The target is a glycosyltransferase family 4 protein from Microbacteriaceae.

Target sequence: MAARLAFLGDRTWAPNQEGYEQLLAWWPRIAAGIPDAELVIIGKPGRLIPLPDGVRDLGFVDDLDGALNSSRAILAPLRTGGGVRVKILDAVRRGIPLVATGTAIGSLGGMFDLRASNTEDDFVAAARRLLLDRAASRQEGARLYEENRQRWESRVPHTAVAEWLA

Starting minibinder: SPKFNEPPLRETINIIKFLIDEKPTPELKEVLKKLEAYLNNGVPLSDEIVELLKKYAKEFFDKVDKIFLDGETDPDIQ

Co-folded model of the target and the binder:
Amino acid sequence: MAARLAFLGDRTWAPNQEGYEQLLAWWPRIAAGIPDAELVIIGKPGRLIPLPDGVRDLGFVDDLDGALNSSRAILAPLRTGGGVRVKILDAVRRGIPLVATGTAIGSLGGMFDLRASNTEDDFVAAARRLLLDRAASRQEGARLYEENRQRWESRVPHTAVAEWLA
Amino acid sequence: SPKFNEPPLRETINIIKFLIDEKPTPELKEVLKKLEAYLNNGVPLSDEIVELLKKYAKEFFDKVDKIFLDGETDPDIQ
Repeated sequence: MAARLAFLGDRTWAPNQEGYEQLLAWWPRIAAGIPDAELVIIGKPGRLIPLPDGVRDLGFVDDLDGALNSSRAILAPLRTGGGVRVKILDAVRRGIPLVATGTAIGSLGGMFDLRASNTEDDFVAAARRLLLDRAASRQEGARLYEENRQRWESRVPHTAVAEWLA
Repeated sequence: SPKFNEPPLRETINIIKFLIDEKPTPELKEVLKKLEAYLNNGVPLSDEIVELLKKYAKEFFDKVDKIFLDGETDPDIQ
């Protein structure tokens, strides 16, 4: 499994484009000292921007599973926007760790036990840790998937709300 | 009728915020306002608001079930 991170999102939507541009500015720090580090960009392209070394823009991909399952984390560095990004839920379901701002996580944070990385330093450190440590990436992703799937299959969240509203 | 109970109340607030983030409507914004008034000031939820909450909670749980249980990829993800 390559030392690869992924950005996923439709860049015709301004918050995704802004987050993508911020990620490109941070990428040299994330990749510093890691010569084989890769960043793949997935989703409809917005404004074209020169890419730093190690970054590939795949645009819209037909085989999303293949593009994401080789990644050590999905990056969601959104700074604006109020729309819920189902990509958060998709990352959890796939067992892929998420490095995301609080804006990107939104209301899902408490519901899925997701922690935000809100500053450049925190985001870079979180991304580097998962990029450098394949085993930690796999363990964190698998744990988050297993805990959330078990919780949702148990219907405990559904029942708690339904009983409260009864 | 709902009683004050911080965990289900906060979860329900998060559900409504999720739906607003997907597609804001005046109804969802009013429902959120009522939930926040209940949380912050103890203003009781009307029967009409409770029925709307049941509807919206179902919408949210159905969407999450499609992702986790059915393994569906949202067509707008890219």

Every structure and binding outcome here comes from computation, and none was measured.

## Variant 1: G71P

Swapping the binder's G71 for proline was predicted to be harmless, with no clear gain. This loop residue only grazed target R93, and the proline did the same. Nearby, binder I67, D70 and T73 gained backbone hydrogen bonds to R93, while T73 lost its earlier bond there and D74 left target V86. These changes may have balanced out, and the starting design remained the baseline.

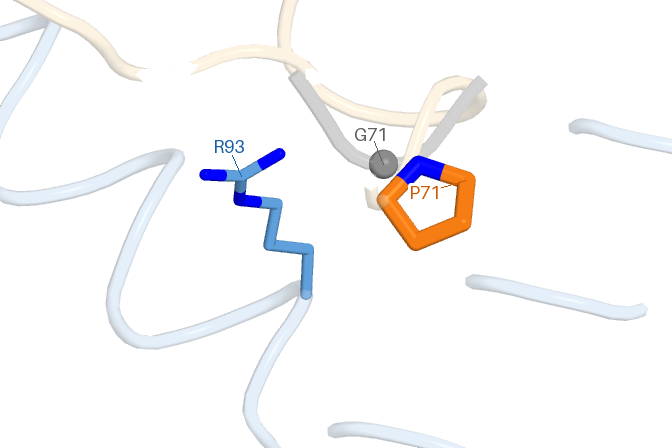
G71P beside target R93, with the old residue in gray, the new one in orange and the target in blue. In every panel, a dashed line is a polar contact in that particular model; some don't hold up in repeat predictions, and the text doesn't count them.

## Variant 2: S1Y, F18K, F68K, G71D

Together, these swaps were predicted to bind far worse, and no reliable pose emerged. In the baseline, binder F18 rested on target L89 and L108, and F68 sat among target V92, R93, N148 and W152. Putting lysines against such largely nonpolar surfaces was probably costly, though the swaps at the binder's N-terminus and position 71 may have contributed.

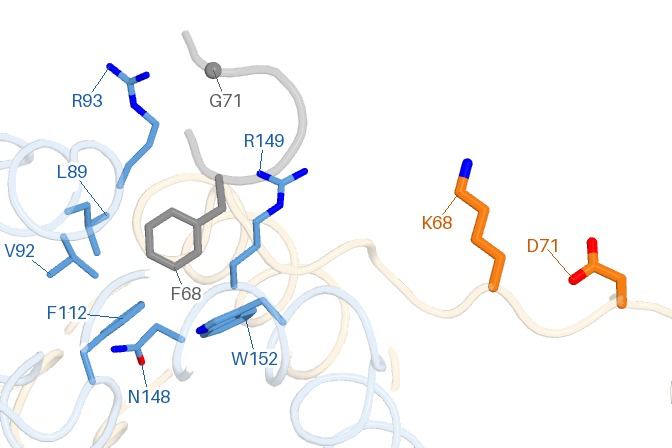
F68K and G71D laid onto the baseline pose, near target V92, R93, R149 and W152.

## Variant 3: N14E, F18M, L45T, Q78W

This set brought a large predicted loss and left the binder's placement uncertain. Binder N14 had made a backbone hydrogen bond to target S107, and F18 and L45 had covered target L89 and W164, respectively. The terminal Q78 had nestled against target I42, G43 and F60, hydrogen-bonding to the backbone of V61. Tryptophan may not fit that polar arrangement, but no single swap could be blamed.

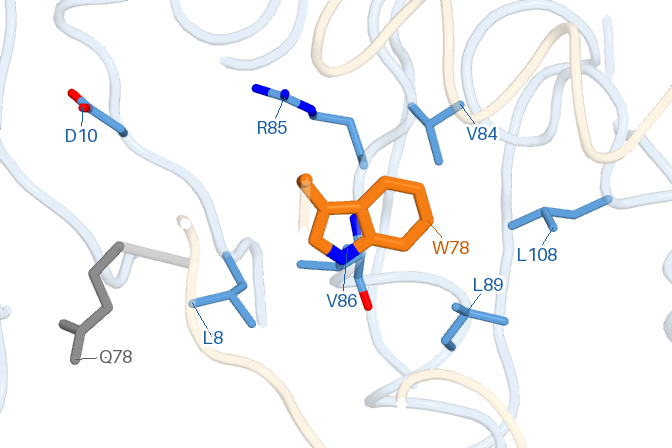
Q78W laid onto the baseline pose, with target L8, D10, R85 and V86 among the residues drawn.

## Variant 4: P2Y, N14E, G71Y, Q78N

The variant was predicted to bind much worse. Binder Y2 failed to keep proline's hold on target W164 and L165, E14 lost the bond to target S107, and Y71 merely brushed target R93 and Y145. Binder N78 left the glutamine's site altogether and ended up loosely beside target N69. With both ends of the binder loosened, a new contact between its E22 and target V86 was apparently little compensation.

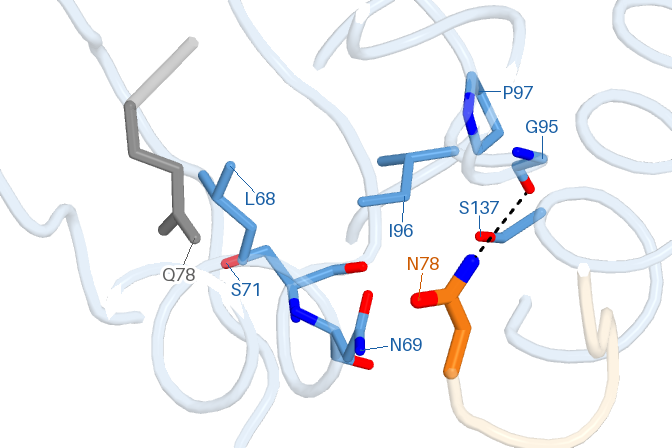
Q78N near target L68, N69 and S71, with the old binder laid onto the new pose.

## Variant 5: L9W

L9W was predicted to leave binding about the same, and it was not kept. In the binder's first helix, tryptophan lay against target W164 just as leucine had. The N-terminus rearranged: binder F4 reached target D113, E147 and R151, while P2 and K3 gave up contacts with W164. Binder E11 also left target V161. The larger ring seems to have traded contacts without net benefit.

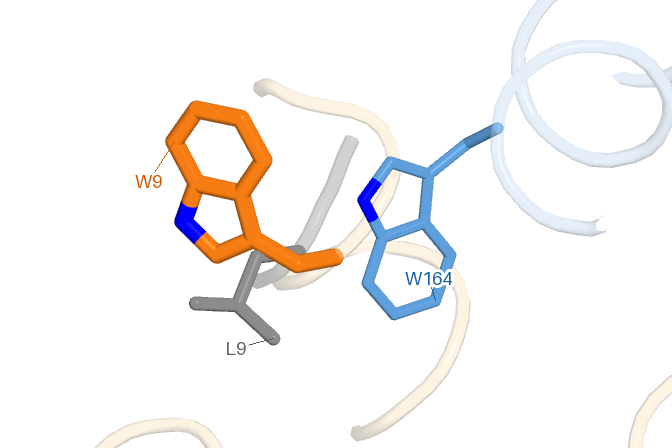
L9W against target W164.

## Variant 6: E11W, L53Y, D65N, G71D

These swaps were predicted to be very harmful. Locally, much looked attractive: binder W11 lay on target M111 and P157, Y53 covered V161 as well as L165, and D71 formed salt bridges with target R93 and R149. However, binder N65 bonded to target W152 in place of aspartate's salt bridge to R155 and hydrogen bond to H158. Binder P2 and K3 also lost contacts with W164. Neutralizing D65 is a plausible cause, though it was not tested alone.

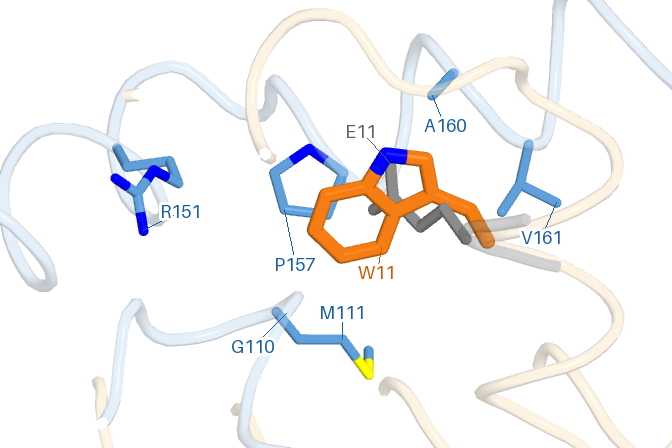
E11W among target M111, P157 and V161.

## Variant 7: E11H, A57F, V64L, I67T

A large predicted loss followed these swaps. Binder H11 left target V161, while F57 reached V161 and L165, and L64 added target L89 and F112 to valine's contact with W152. Binder T67 kept target L89 but exchanged V86 for R93, and F68 lost target N148. Crowding along the binder's third helix, or a hydroxyl on a greasy patch, might be responsible, but the contacts gave no clear answer.

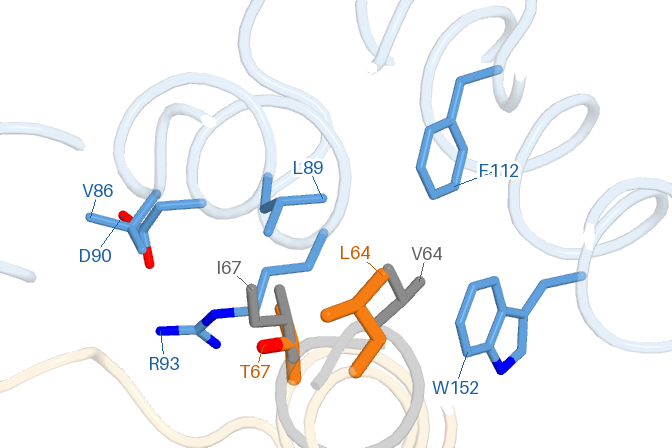
I67T and V64L facing target V86, L89, R93, F112 and W152.

## Variant 8: K17M, L45W, F60H, F61R

This combination was predicted to be severely harmful, and it yielded no trustworthy complex. Binder K17 had hardly met the target, whereas L45 had leaned on target W164. Binder F60 and F61 had together covered target M111, W152, P157, H158 and V161. Replacing both rings with polar or charged groups probably spoiled that hydrophobic patch, although the bulkier W45 could also have mattered.

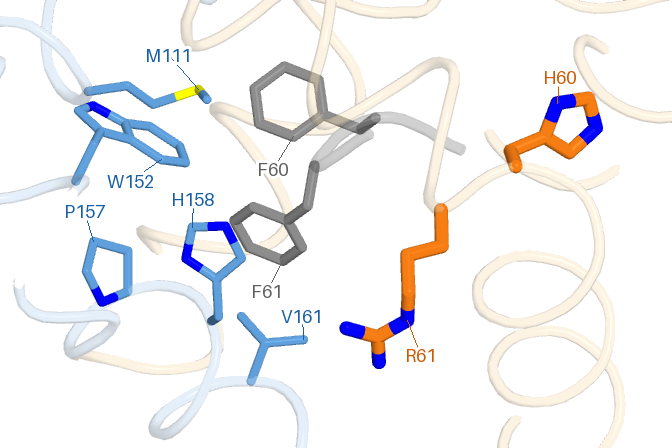
F61R and F60H laid onto the baseline pose, beside target M111, W152, P157, H158 and V161.

## Variant 9: E11L, E22Q, Y38M, L53I

The variant was predicted to bind better and became the new baseline. Binder E11 had packed only on target V161, whereas leucine also reached M111 and P157, a nonpolar surface that should suit it better than a carboxylate. Binder Q22 settled against target G83, while M38 and I53 preserved the contacts with target W164 and L165, respectively. L11 is an appealing explanation, but the gain belonged to the set, and all four swaps were carried forward.

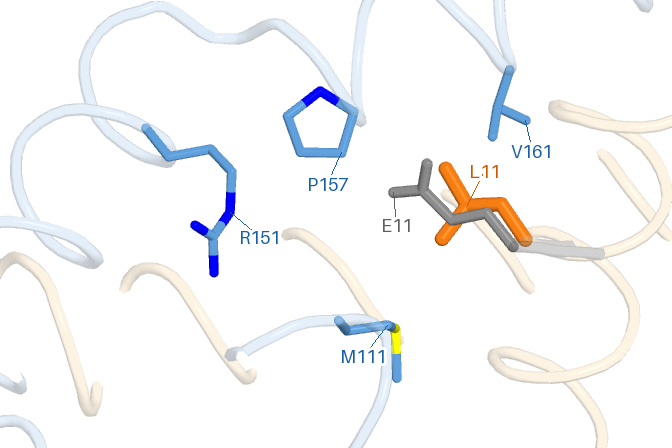
E11L beside target M111, R151, P157 and V161.

## Variant 10: T12Y

On its own, T12Y produced a large predicted loss. Threonine in the binder's first helix had sat against target W164, and tyrosine spread onto V161 and L165 too. Its neighbors paid for this: binder L11 lost target P157, and N14 lost M111 and traded its backbone bond to S107 for a different hydrogen bond. Binder F18 and F60 now touched target V84. The ring probably needed more room than the site offered and shifted the helix.

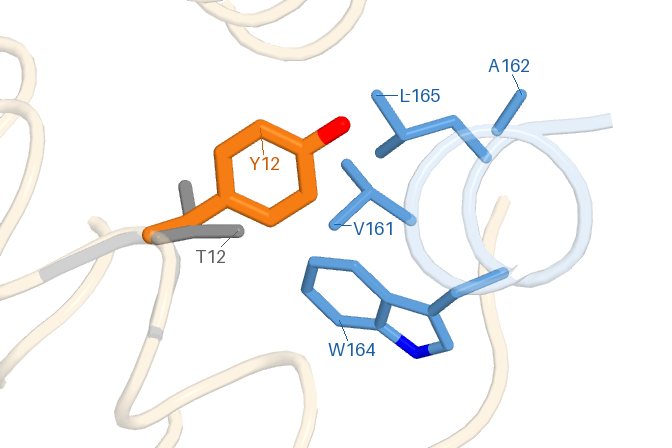
T12Y near target V161, W164 and L165, with the old binder laid onto the new pose.

## Variant 11: L11E, T73E, I77V, Q78E

With these swaps, the binder was predicted to bind far worse. Restoring its E11 made a salt bridge with target R151 but surrendered M111 and P157. In the binder's tail, E73 lost threonine's hydrogen bond to target R93 and brought a negative charge close to target D90. Binder V77 no longer held target L8, K87 and D90, and E78 only skimmed D10. Charge repulsion and a shorter hydrophobic anchor may together have released the tail.

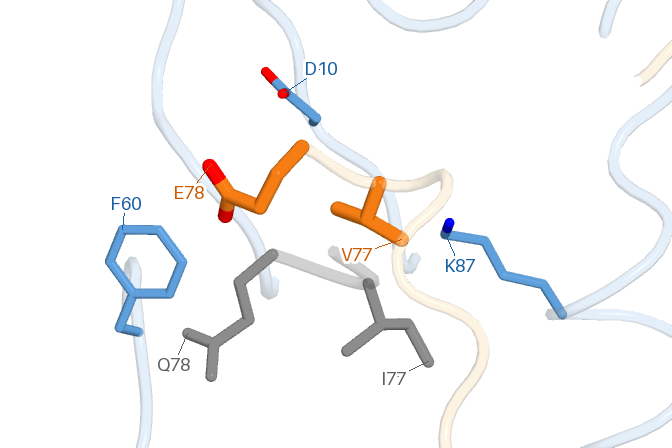
Q78E and I77V near target D10, F60 and K87, with the old binder laid onto the new pose.

## Variant 12: K17M, F18N, D65N, G71V

The predicted loss from this set was large. Binder M17 stayed as peripheral as the lysine, but N18 gave up phenylalanine's packing on target R85, L89 and L108. Binder N65 lost the salt bridge to target R155 and the hydrogen bonds to W152 and H158, and V71 lost the backbone bond to target R93. Hydrophobic and polar anchors disappeared together, so their shares of the damage could not be separated.

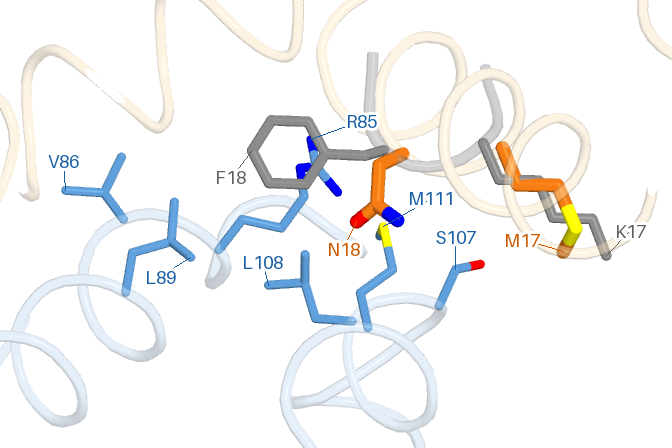
F18N and K17M near target R85, L89, S107 and L108.

## Variant 13: L69Y

L69Y came out as neutral for predicted binding, so the baseline stood. Leucine, in the binder's third helix, had packed on target R149 and W152 and made a backbone bond to R149, whereas tyrosine rested on E153. Binder V50 gained target L165, while M38, D65 and F68 lost contacts with target W164, H158 and W152, respectively. The contacts did not explain why those losses were tolerated.

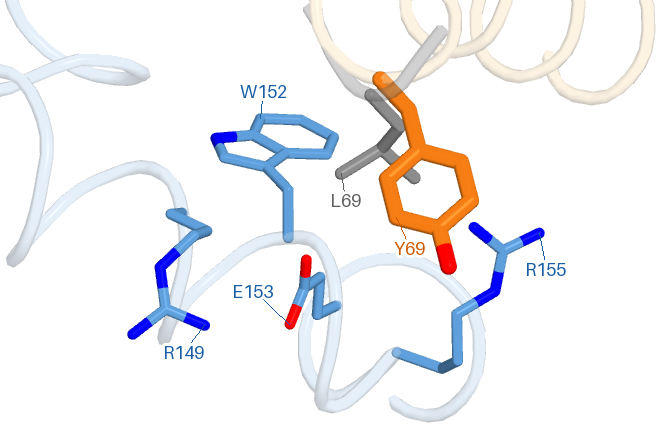
L69Y beside target R149, W152 and E153.

## Variant 14: T12V, I15W, V64W, D74W

This variant was predicted to bind much worse. Binder V12 added target V161, W15 reached P157 and V161, and W64 extended from target W152 to L89 and F112. Binder W74 simply kept the contact with target V86. Meanwhile, binder L11 lost target M111 and N14 came away from S107. As with T12Y, added bulk may have pushed the first helix out of position, though no one swap was isolated.

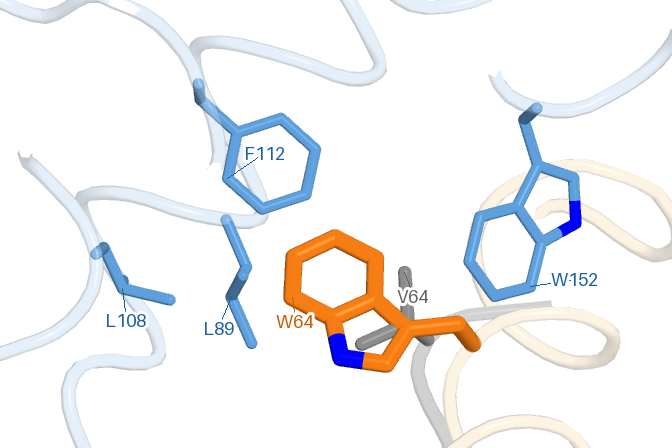
V64W among target L89, L108, F112 and W152.

## Variant 15: F68I

The single swap F68I gave a large predicted gain and was kept. Isoleucine retained the packing on target V92, R93 and W152 and the backbone bond to R149, and it reached F112 while giving up packing on N148 and R149. Binder V64 gained target L89, I67 moved from V86 to R93, and F18 gained a backbone bond to S107. A compact, branched hydrophobe probably let the helix seat better than the ring had. The lysine in variant 2 would have lacked that nonpolar fit.

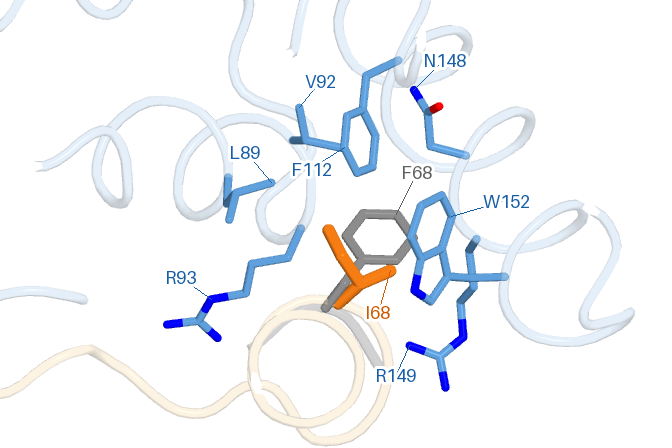
F68I among target V92, R93, F112, R149 and W152.

## The final design and the target's preferences

The best design carried E11L, E22Q, Y38M, L53I and F68I. It was predicted to bind far better than the start, with a confidently modelled interface.

Final sequence: SPKFNEPPLRLTINIIKFLIDQKPTPELKEVLKKLEAMLNNGVPLSDEIVELIKKYAKEFFDKVDKIILDGETDPDIQ

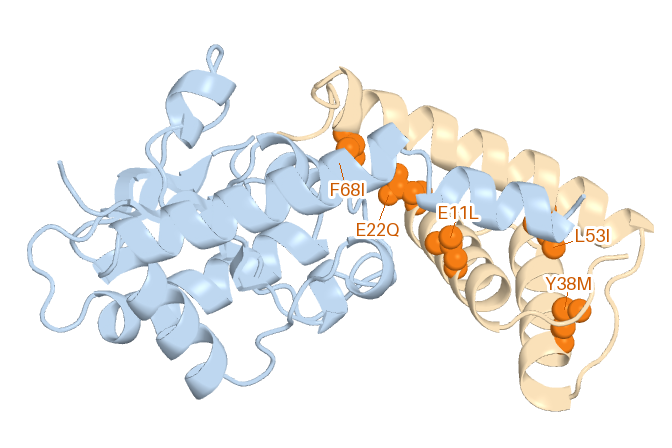
The final complex, with the target in pale blue, the binder in pale orange and the changed side chains as orange spheres.

The predictions favor well-fitted hydrophobic side chains over sheer bulk. The clearest evidence is for isoleucine at binder position 68, against target V92, F112 and W152, and for a small residue such as threonine at 12, beside target W164. Combined swaps suggest, less firmly, leucine at 11 for target M111, P157 and V161, phenylalanines at 18, 60 and 61, and modest aliphatic residues at 64 and 67.

Around that core, the predictions favor keeping binder N14 by target S107, an acidic D65 facing target R155, and the tail anchored by T73, I77 and Q78, although none was tested alone. Binder positions 9, 69 and 71 each tolerated a substitution without predicted benefit. The changes to avoid appear to be charged or polar replacements for the hydrophobic anchors, acidic groups near target D90, and large rings that add contacts while displacing their neighbors.